Student: The target is a MarR family transcriptional regulator from Erythrobacteraceae: MSEPFGLPTGSLTVMALVEANPGSSQAALATQAGITGPSLVGILDELEKRGLVRRERSPTDRRRNMLVLTDEGKAMSERLFTAVDAIETPIREALGKEDYAQLIAALERAIAACVEGEDGR

The starting design is a 77-residue minibinder: QRPPRSIFGALRELQRALARRPGTSNSKIQRAIIQVFQAFDQMLMSRLDADDDDDDDDGADAIIDALRRLFEALRRA

Modelled complex:
């Protein structure tokens, strides 16, 4: 098992998806992630075992389970992203300041476009 | 004055923003973001295995490649 977090590879990815899509089903997340259902199930099973994710039955469709982060899952997600920020330095050095700045600017423009699209540009 | 947003802070916000707009032509961007997270996931979790002797740059190469693909997807959007 990995030591600093004790989580399987894929855990950051899955938790980020659940965080961004609260209440989504496993099938919806697998489609968005472009990963197989069995791979996703394995990661979710481990995260649920650790109390980081829970499955809730939909109040309108009892055959569907909806995925949410627990409070512990939200806290772990923040720890993972903090650790990722600490790794960002080698990334920035490899990209160079100009390419790094252009990447951040492109991400910011894409975020703004999603918001402005709502206003009917 | 606010500090600059990190790559991952921006990725988390973009992922949330894209989730609010289902059915847009953003699927390539969403997949490219996920590939970046997957590359970081692999680097972050495998650094625990002491393959870390000085080969941590291999994880950075995978992340750079994923970021390049994301940048191209953003430019086309």
């Amino acid at each position: 098992m990995s030591e600093p977090f004790g989580l399987p590879t894929g855990s950051l990815t899955v938790m980020a998806l659940v965080e961004a899509n609260p209440g989504s089903s496993q099938a919806a997340l697998a489609t968005q992630a472009g990963i197989t259902g069995p791979s996703l199930v394995g990661i979710l099973d481990e995260l649920e075992k650790r109390g980081l994710v829970r499955r809730e039955r939909s109040p309108t469709d009892r055959r569907r389970n909806m995925l949410v982060l627990t409070d512990e899952g939200k806290a772990m997600s923040e720890r993972l992203f903090t650790a990722v920020d600490a790794i960002e330095t080698p990334i920035r050095e490899a990209l160079g300041k100009e390419d790094y700045a252009q990447l951040i600017a492109a991400l910011e423009r894409a975020i703004a476009a999603c918001v402005e699209g709502e206003d009917g540009r | 004055q606010r500090p600059p947003r990190s790559i991952f802070g921006a990725l988390r916000e973009l992922q949330r923003a894209l989730a609010r707009r289902p059915g847009t032509s953003n699927s390539k961007i969403q997949r490219a973001i996920i590939q970046v997270f997957q590359a970081f996931d692999q680097m972050l979790m495998s650094r625990l295995d002491a393959d870390d002797d000085d080969d941590d740059d291999d994880g950075a190469d995978a992340i750079i490649d994923a970021l390049r693909r994301l940048f191209e997807a953003l430019r086309r959007a």

How does it sit?

Tutor: Binder helix 1 lies across target residues including Glu19, Phe81, Leu107 and Cys114. Helix 2 meets the target's Gly10 to Thr13 stretch and Ile87, while helix 3 covers target Ile91 and Leu103. All structures and binding effects here are model predictions, so experiments might disagree.

Student: Call the best design so far the template. Does binding get worse or better with tyrosine in place of Leu14, isoleucine in place of Met45 and methionine in place of Leu67? On the target, Leu14 touches Ala110 and Ile111, Met45 touches Leu7 and Thr9, and Leu67 touches Leu103.

Tutor: Worse, the prediction says. Tyr14 adds target Leu107 and Ile45 shifts toward target Phe5 and Leu12, but binder Phe37 and Gln38 lose their backbone hydrogen bonds to target Thr13. Helix 2 may sit less well.

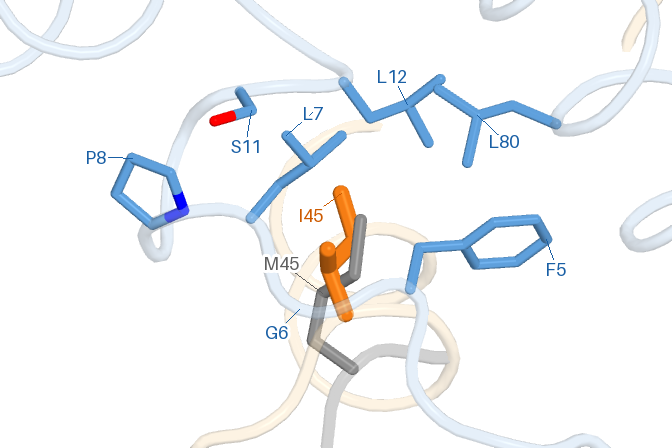
Isoleucine in place of Met45 near target Phe5, Leu7 and Leu12, with the old side chain gray, the new one orange and target residues blue. Dashes in these pictures mark polar contacts in a single prediction; the text goes by what most predictions agree on, which may be fewer bonds.

Student: What affinity change is expected with histidine in place of Arg21, a loop residue against target Cys114, and alanine in place of Gln42, which grazes target Thr9?

Tutor: None to speak of. Both keep those partners, suggesting neither original side chain is essential.

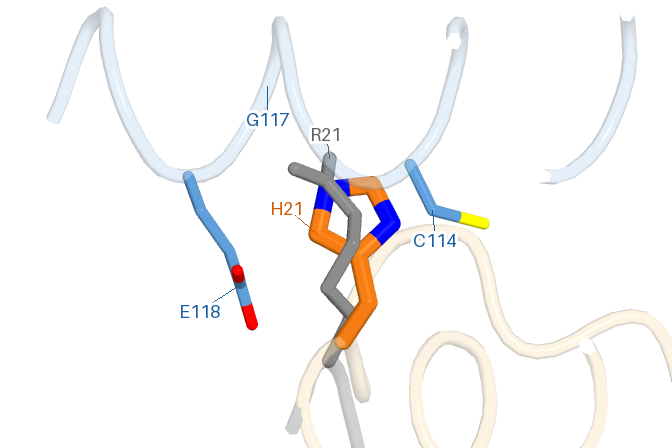
Histidine in place of Arg21, near target Cys114 and Gly117.

Student: How does binding compare with methionine in place of Arg47, asparagine in place of Ile64 and histidine in place of Phe71? Arg47 has no steady partner, Ile64 touches target Ile91, Ala94 and Leu95, and Phe71 touches target Gln102, Leu103 and Ala106.

Tutor: It is predicted to bind comparably. Met47 reaches target Ile87, perhaps offsetting the thinner packing of the polar replacements on helix 3.

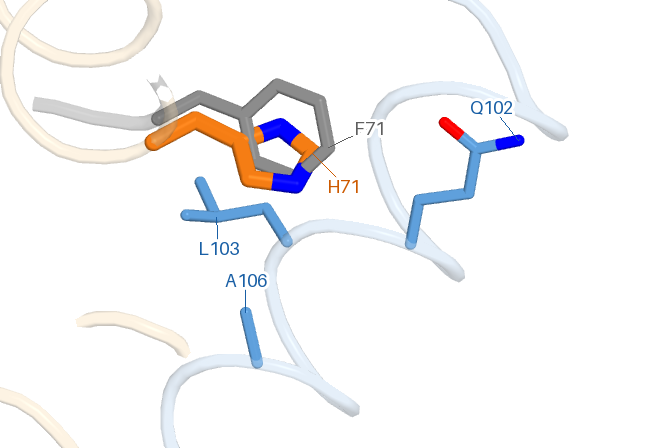
Histidine in place of Phe71, near target Gln102, Leu103 and Ala106.

Student: Is binding worse with aspartate in place of Gln15, which rests on target Ala20, and tryptophan in place of Met45, by target Leu7 and Thr9?

Tutor: No, it is modelled as equivalent. Asp15 hydrogen-bonds to target Asn21, and Trp45 spreads over the target's N-terminal loop and Leu80. Helix 3 sheds some packing, which may cancel those gains.

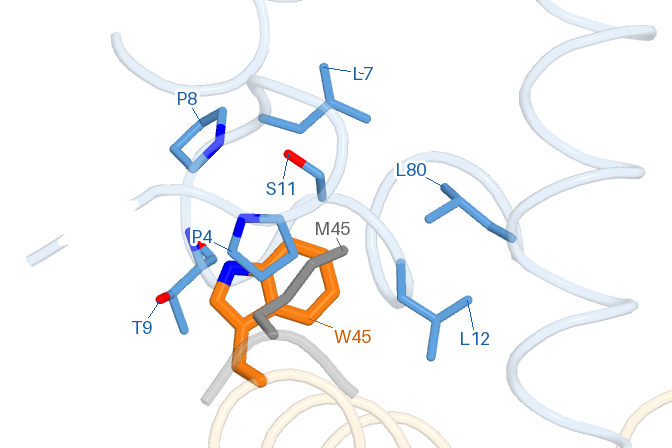
Tryptophan in place of Met45, near target Pro4, Leu7 and Leu80.

Student: Does the hold strengthen with leucine in place of Ala10, aspartate in place of Leu44 and phenylalanine in place of Leu74? Ala10 touches target Leu107, Leu44 target Ile87, and Leu74 target Ala106 and Leu107.

Tutor: No, predicted binding stays roughly where it was. Leu10 adds target Ile104, Glu108 and Ile111, and Phe74 adds target Ala110. Asp44 loses contact, so a charge beside a hydrophobic patch may spend what the others earn.

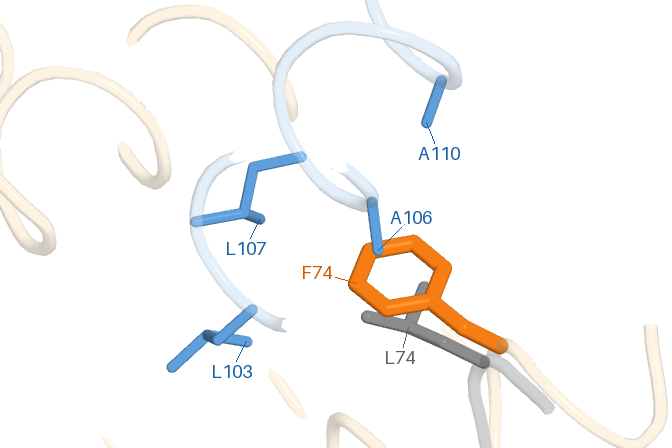
Phenylalanine in place of Leu74, near target Ala106, Leu107 and Ala110.

Student: Is it a stronger binder with tryptophan in place of Ala10, by target Leu107, and tyrosine in place of Phe40, which touches target Val84 and Ile91?

Tutor: Yes, stronger by prediction, and this becomes the template. Trp10 spans target Ile104, Leu107, Glu108 and Ile111, while Tyr40 lies on target Val84 and Ile87. The large indole plausibly buries surface that alanine leaves open, though neither swap is isolated.

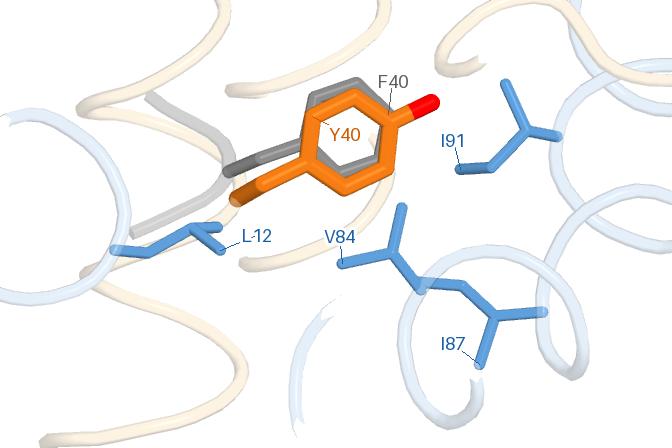
Tyrosine in place of Phe40, near target Val84, Ile87 and Ile91.

Student: Is binding worse or better with phenylalanine in place of Arg31, which has no steady partner, and alanine in place of Leu74, against target Ala106 and Leu107?

Tutor: Far worse, as modelled. Phe31 finds target Ala33 and Gly34, but Ala74 loses contact and binder Ile64 leaves target Ile91 and Ala94. Removing a hydrophobic support probably loosens helix 3, although Phe31 may share the blame.

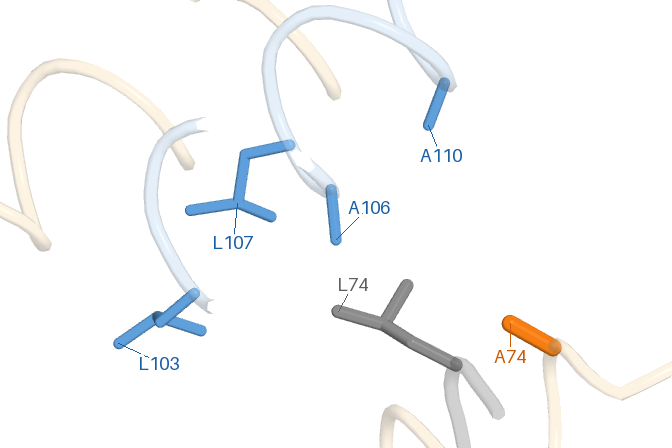
Alanine in place of Leu74, near target Ala106 and Leu107.

Student: What affinity change is expected with asparagine in place of Arg21, valine in place of Ile64 and valine in place of Phe71? Arg21 now touches target Cys114 and Gly117, while the others sit around target Leu95 and Leu103.

Tutor: Essentially none. Asn21 hydrogen-bonds to the backbone of target Cys114. The valines cover less but keep both target leucines, which may be enough.

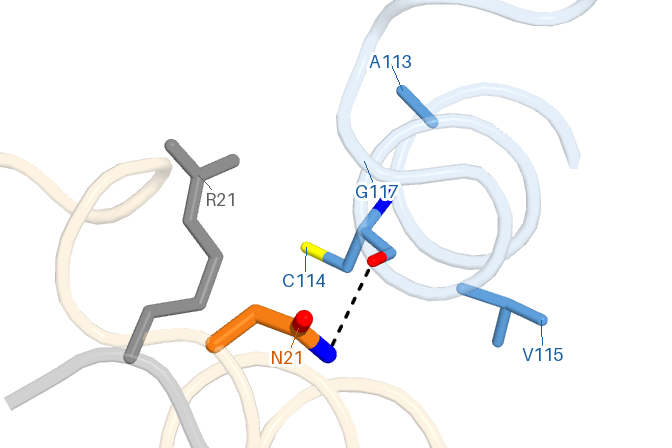
Asparagine in place of Arg21, near target Cys114 and Gly117.

Student: How does the binder compare with leucine in place of Phe37, which touches target Thr13 and Ala16, and lysine in place of the unengaged Arg47?

Tutor: Its computed binding is comparable. Leu37 keeps only target Thr13, and Lys47 stays unengaged. The ring at 37 seems dispensable.

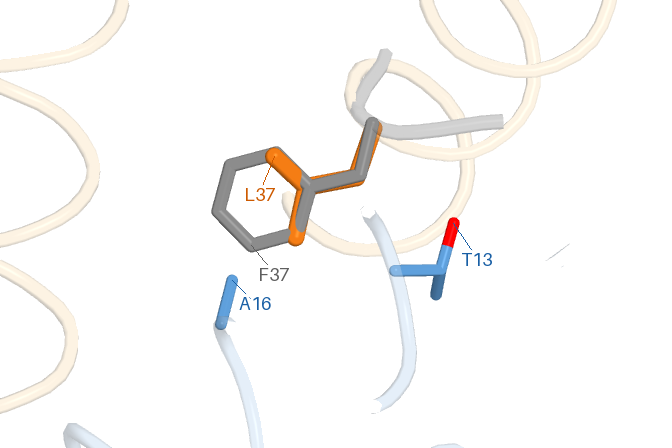
Leucine in place of Phe37, near target Thr13 and Ala16.

Student: Is binding worse with histidine in place of Arg21, phenylalanine in place of Gln38 and leucine in place of Ala60? Arg21 touches target Cys114 and Gly117, Gln38's backbone bonds to target Thr13, and Ala60 only brushes target Ile91.

Tutor: No, it is predicted to be better, and all three swaps join the template. Leu60 on helix 3 covers target Pro90 and Ile91, His21 touches target Cys114 and Val115, and Phe38 keeps the backbone bond. Leucine's added hydrophobic packing is a plausible cause, but the credit cannot be separated.

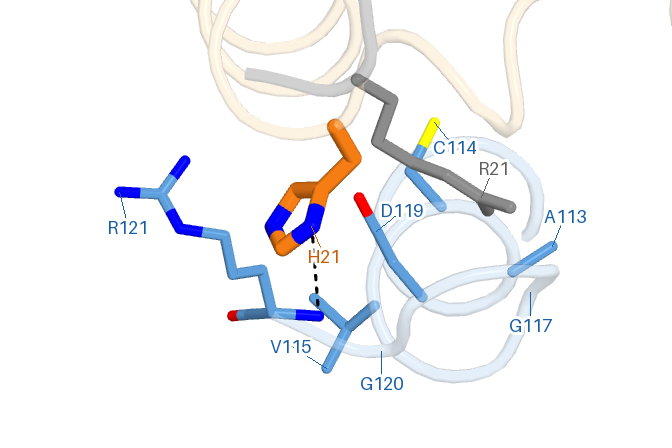
Histidine in place of Arg21, near target Cys114, Val115 and Gly117.

Student: Does the hold strengthen with threonine in place of Ile7 and isoleucine in place of Leu74? Ile7 touches target Tyr100 and Leu103, its backbone bonding to target Glu88, and Leu74 meets target Ala106 and Leu107.

Tutor: No, modelled binding hardly moves. Thr7 trades its packing for another hydrogen bond to target Glu88, apparently an even exchange. Ile74 keeps leucine's partners and adds target Ala110.

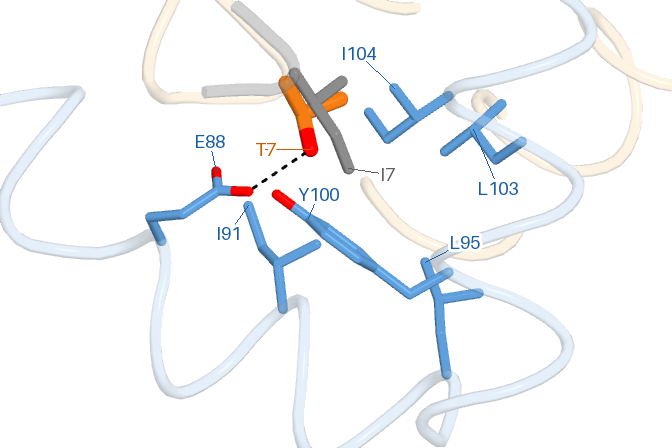
Threonine in place of Ile7, near target Glu88, Tyr100 and Leu103.

Student: Is it a stronger binder with serine in place of Arg5 and glutamate in place of Asp41? Arg5 skims target Glu88 and Tyr100. Asp41 hydrogen-bonds to the target backbone from Gly10 through Thr13, and to that threonine's side chain.

Tutor: No, it is predicted to be weaker. Ser5 remains peripheral, while Glu41 bonds only to target Gly10 and Ser11. Binder Phe37 and Phe38 also lose their backbone bonds to target Thr13. Aspartate suits the exposed amides at the start of a helix, and glutamate may be too long here.

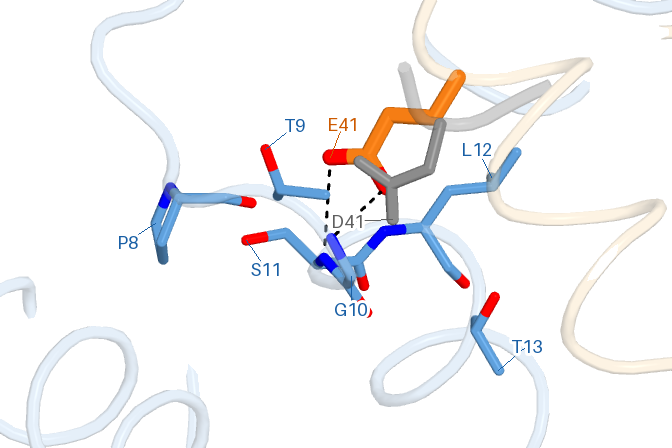
Glutamate in place of Asp41, near target Gly10 through Thr13.

Student: Does binding get worse or better with glutamate in place of Arg12, leucine in place of Arg16 and glycine in place of Ala17? Both arginines form salt bridges with target Glu19, and Ala17 touches target Cys114.

Tutor: Worse, going by the prediction. Both bridges vanish, though Glu12 still touches target Phe81 and Leu16 target Ala20. Gly17 scarcely reaches target Cys114. Charge repulsion and a floppier helix 1 could both contribute.

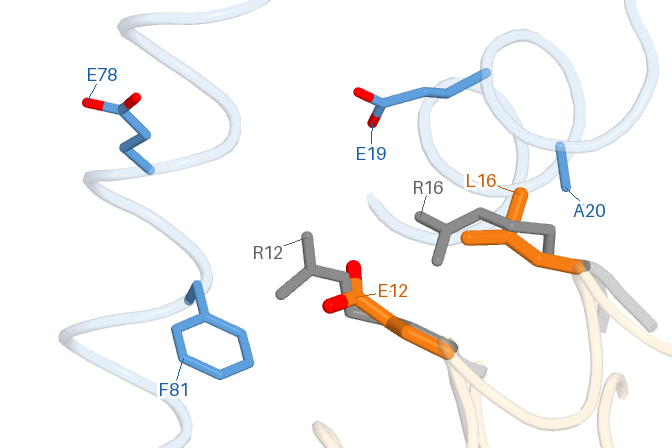
Glutamate in place of Arg12 and leucine in place of Arg16, near target Glu19, Ala20 and Phe81.

Student: What affinity change is expected with asparagine in place of Gln15, on target Ala20, and glutamate in place of Asp41, bonded to target Gly10 through Thr13?

Tutor: A decrease. Both keep their predecessors' contacts this time, yet binder Phe37 and Phe38 again lose their bonds to target Thr13. That recurrence suggests the extra methylene nudges helix 2 out of position.

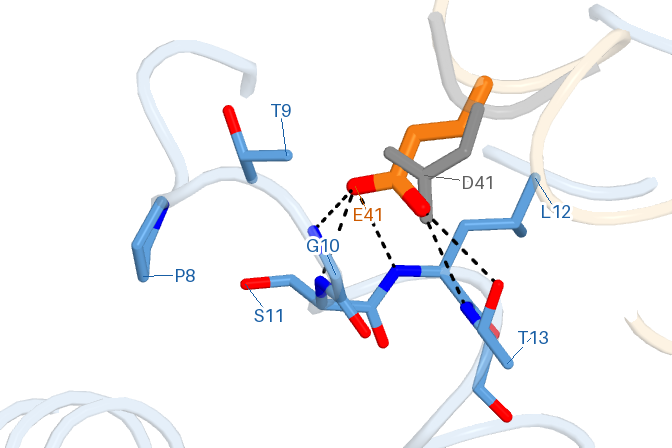
Glutamate in place of Asp41, beside target Gly10, Ser11, Leu12 and Thr13.

Student: How does binding compare with tryptophan in place of Arg16, arginine in place of Gln30 and leucine in place of Phe37? Arg16 pairs with target Glu19, Gln30 touches target Gln32, and Phe37 meets target Thr13 and Ala16.

Tutor: It is computed to bind comparably. Trp16 rests on target Ala20 without the bridge, Arg30 grazes target Gln32, and Leu37 keeps target Thr13. Binder Arg12 may suffice to pair with target Glu19.

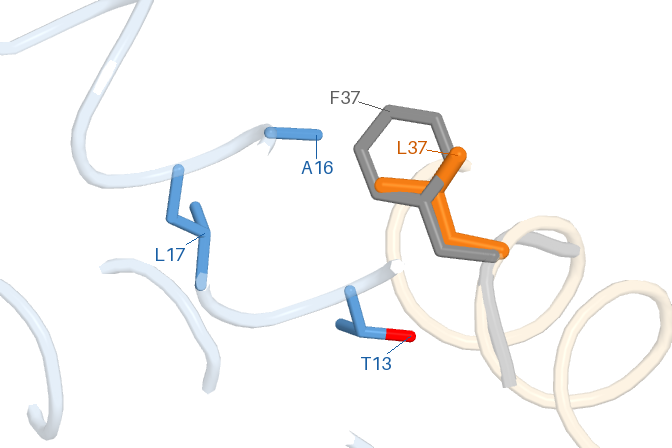
Leucine in place of Phe37, near target Thr13, Ala16 and Leu17.

Student: Is binding worse with histidine in place of Leu11, leucine in place of Pro22 and methionine in place of Asp41? Leu11 touches target Leu107, loop residue Pro22 has no steady partner, and Asp41 bonds to target Gly10 through Thr13.

Tutor: Yes, predicted to be far worse. The binder cannot be placed reliably, so its new contacts are unknown. Methionine cannot reproduce aspartate's hydrogen bonds, but a polar residue at 11 or an altered loop could also hurt.

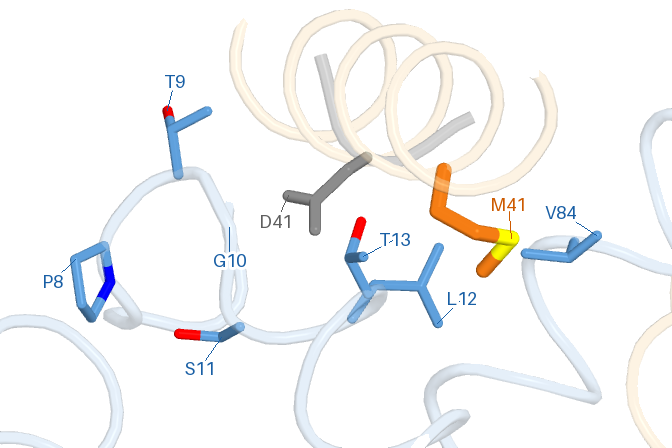
Methionine in place of Asp41, with the variant laid onto the template's pose near target Gly10 through Thr13.

Student: Does the hold strengthen with threonine in place of Ile7, by target Tyr100 and Leu103, and phenylalanine in place of Met43, on target Ile87?

Tutor: No, expected binding stays about level. Thr7 again exchanges packing for a bond to target Glu88, and Phe43 keeps target Ile87, which seems to accept either hydrophobic partner.

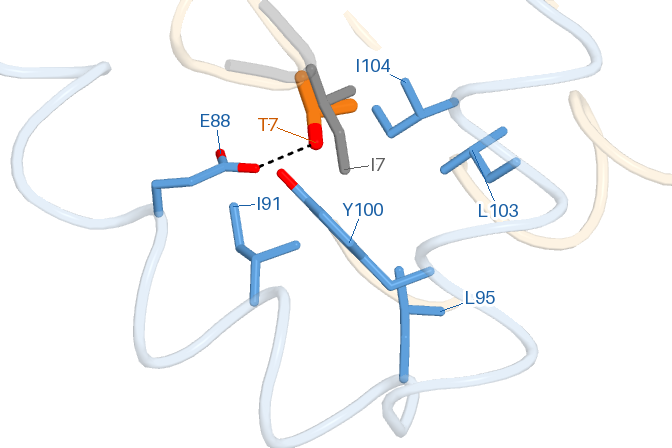
Threonine in place of Ile7, beside target Glu88, Tyr100 and Leu103.

Student: Is it a stronger binder with methionine in place of Gln15, tyrosine in place of Thr24 and tyrosine in place of Gln30? Gln15 touches target Ala20, Thr24 target Cys114 and Gly117, and Gln30 target Gln32.

Tutor: No, it is modelled to bind about as well. Met15 and Tyr30 reach target Leu17, Tyr30 hydrogen-bonds to target Asn21 and Gln32, and Tyr24 keeps only target Cys114. The contacts don't explain why no gain follows.

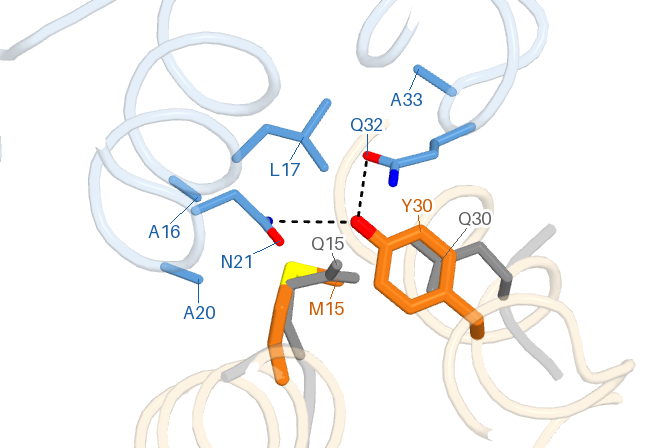
Methionine in place of Gln15 and tyrosine in place of Gln30, near target Leu17, Asn21 and Gln32.

Student: Does binding get worse or better with tryptophan in place of Leu14, methionine in place of Arg47 and serine in place of Arg68? Leu14 touches target Ala110 and Ile111, Arg47 is unengaged, and Arg68 forms a salt bridge with target Asp99.

Tutor: Worse, by prediction. Trp14 adds target Leu107 and Met47 target Ile87, but the bridge goes, as does binder Phe38's bond to target Thr13. The lost charge may matter, and since the Tyr14 variant also fares worse, bulk at 14 may disturb the fit.

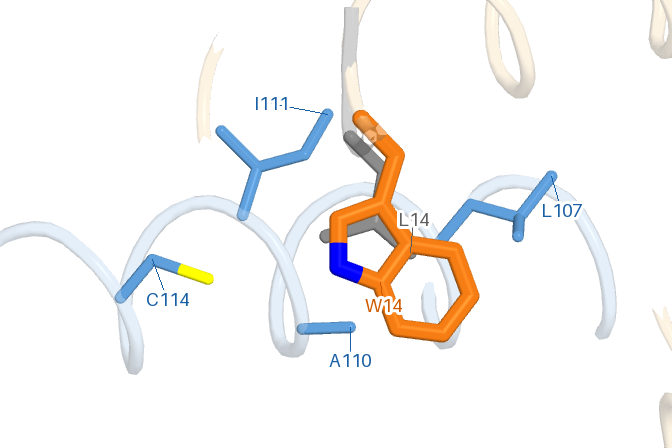
Tryptophan in place of Leu14, near target Leu107, Ala110 and Ile111.

Student: Which design comes out best?

Tutor: The template carrying Trp10, His21, Phe38, Tyr40 and Leu60. It is predicted to bind far better than the start, with a confidently modelled interface: QRPPRSIFGWLRELQRALARHPGTSNSKIQRAIIQVFFAYDQMLMSRLDADDDDDDDDGLDAIIDALRRLFEALRRA

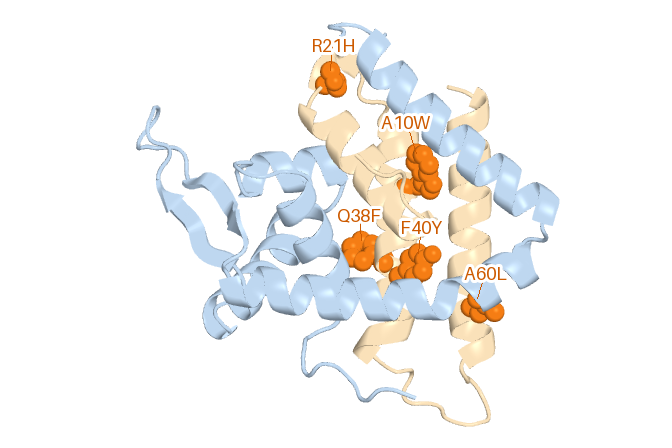
The whole final complex, with the target pale blue, the binder pale orange and side chains that differ from the start as orange spheres.

Student: What does this target want from a binder?

Tutor: The predictions favor aspartate at binder position 41 against target Gly10 through Thr13, with the backbone at 37 and 38 bonded to that threonine. They favor hydrophobic cover of the target helix around Leu107 by binder Trp10, Leu11, Leu14 and a leucine-sized or larger residue at 74. Binder Tyr40 and Leu60 cover the patch around target Ile91, while binder Arg12 and Arg68 meet target Glu19 and Asp99. Binder positions 7, 21, 37, 43 and 71 tolerate some change.

Because the swaps come in groups, individual effects remain inferences. Still, the predictions argue against lengthening or neutralizing the side chain at 41, shrinking 74 to alanine, putting large aromatics at 14, or removing both arginines that face target Glu19.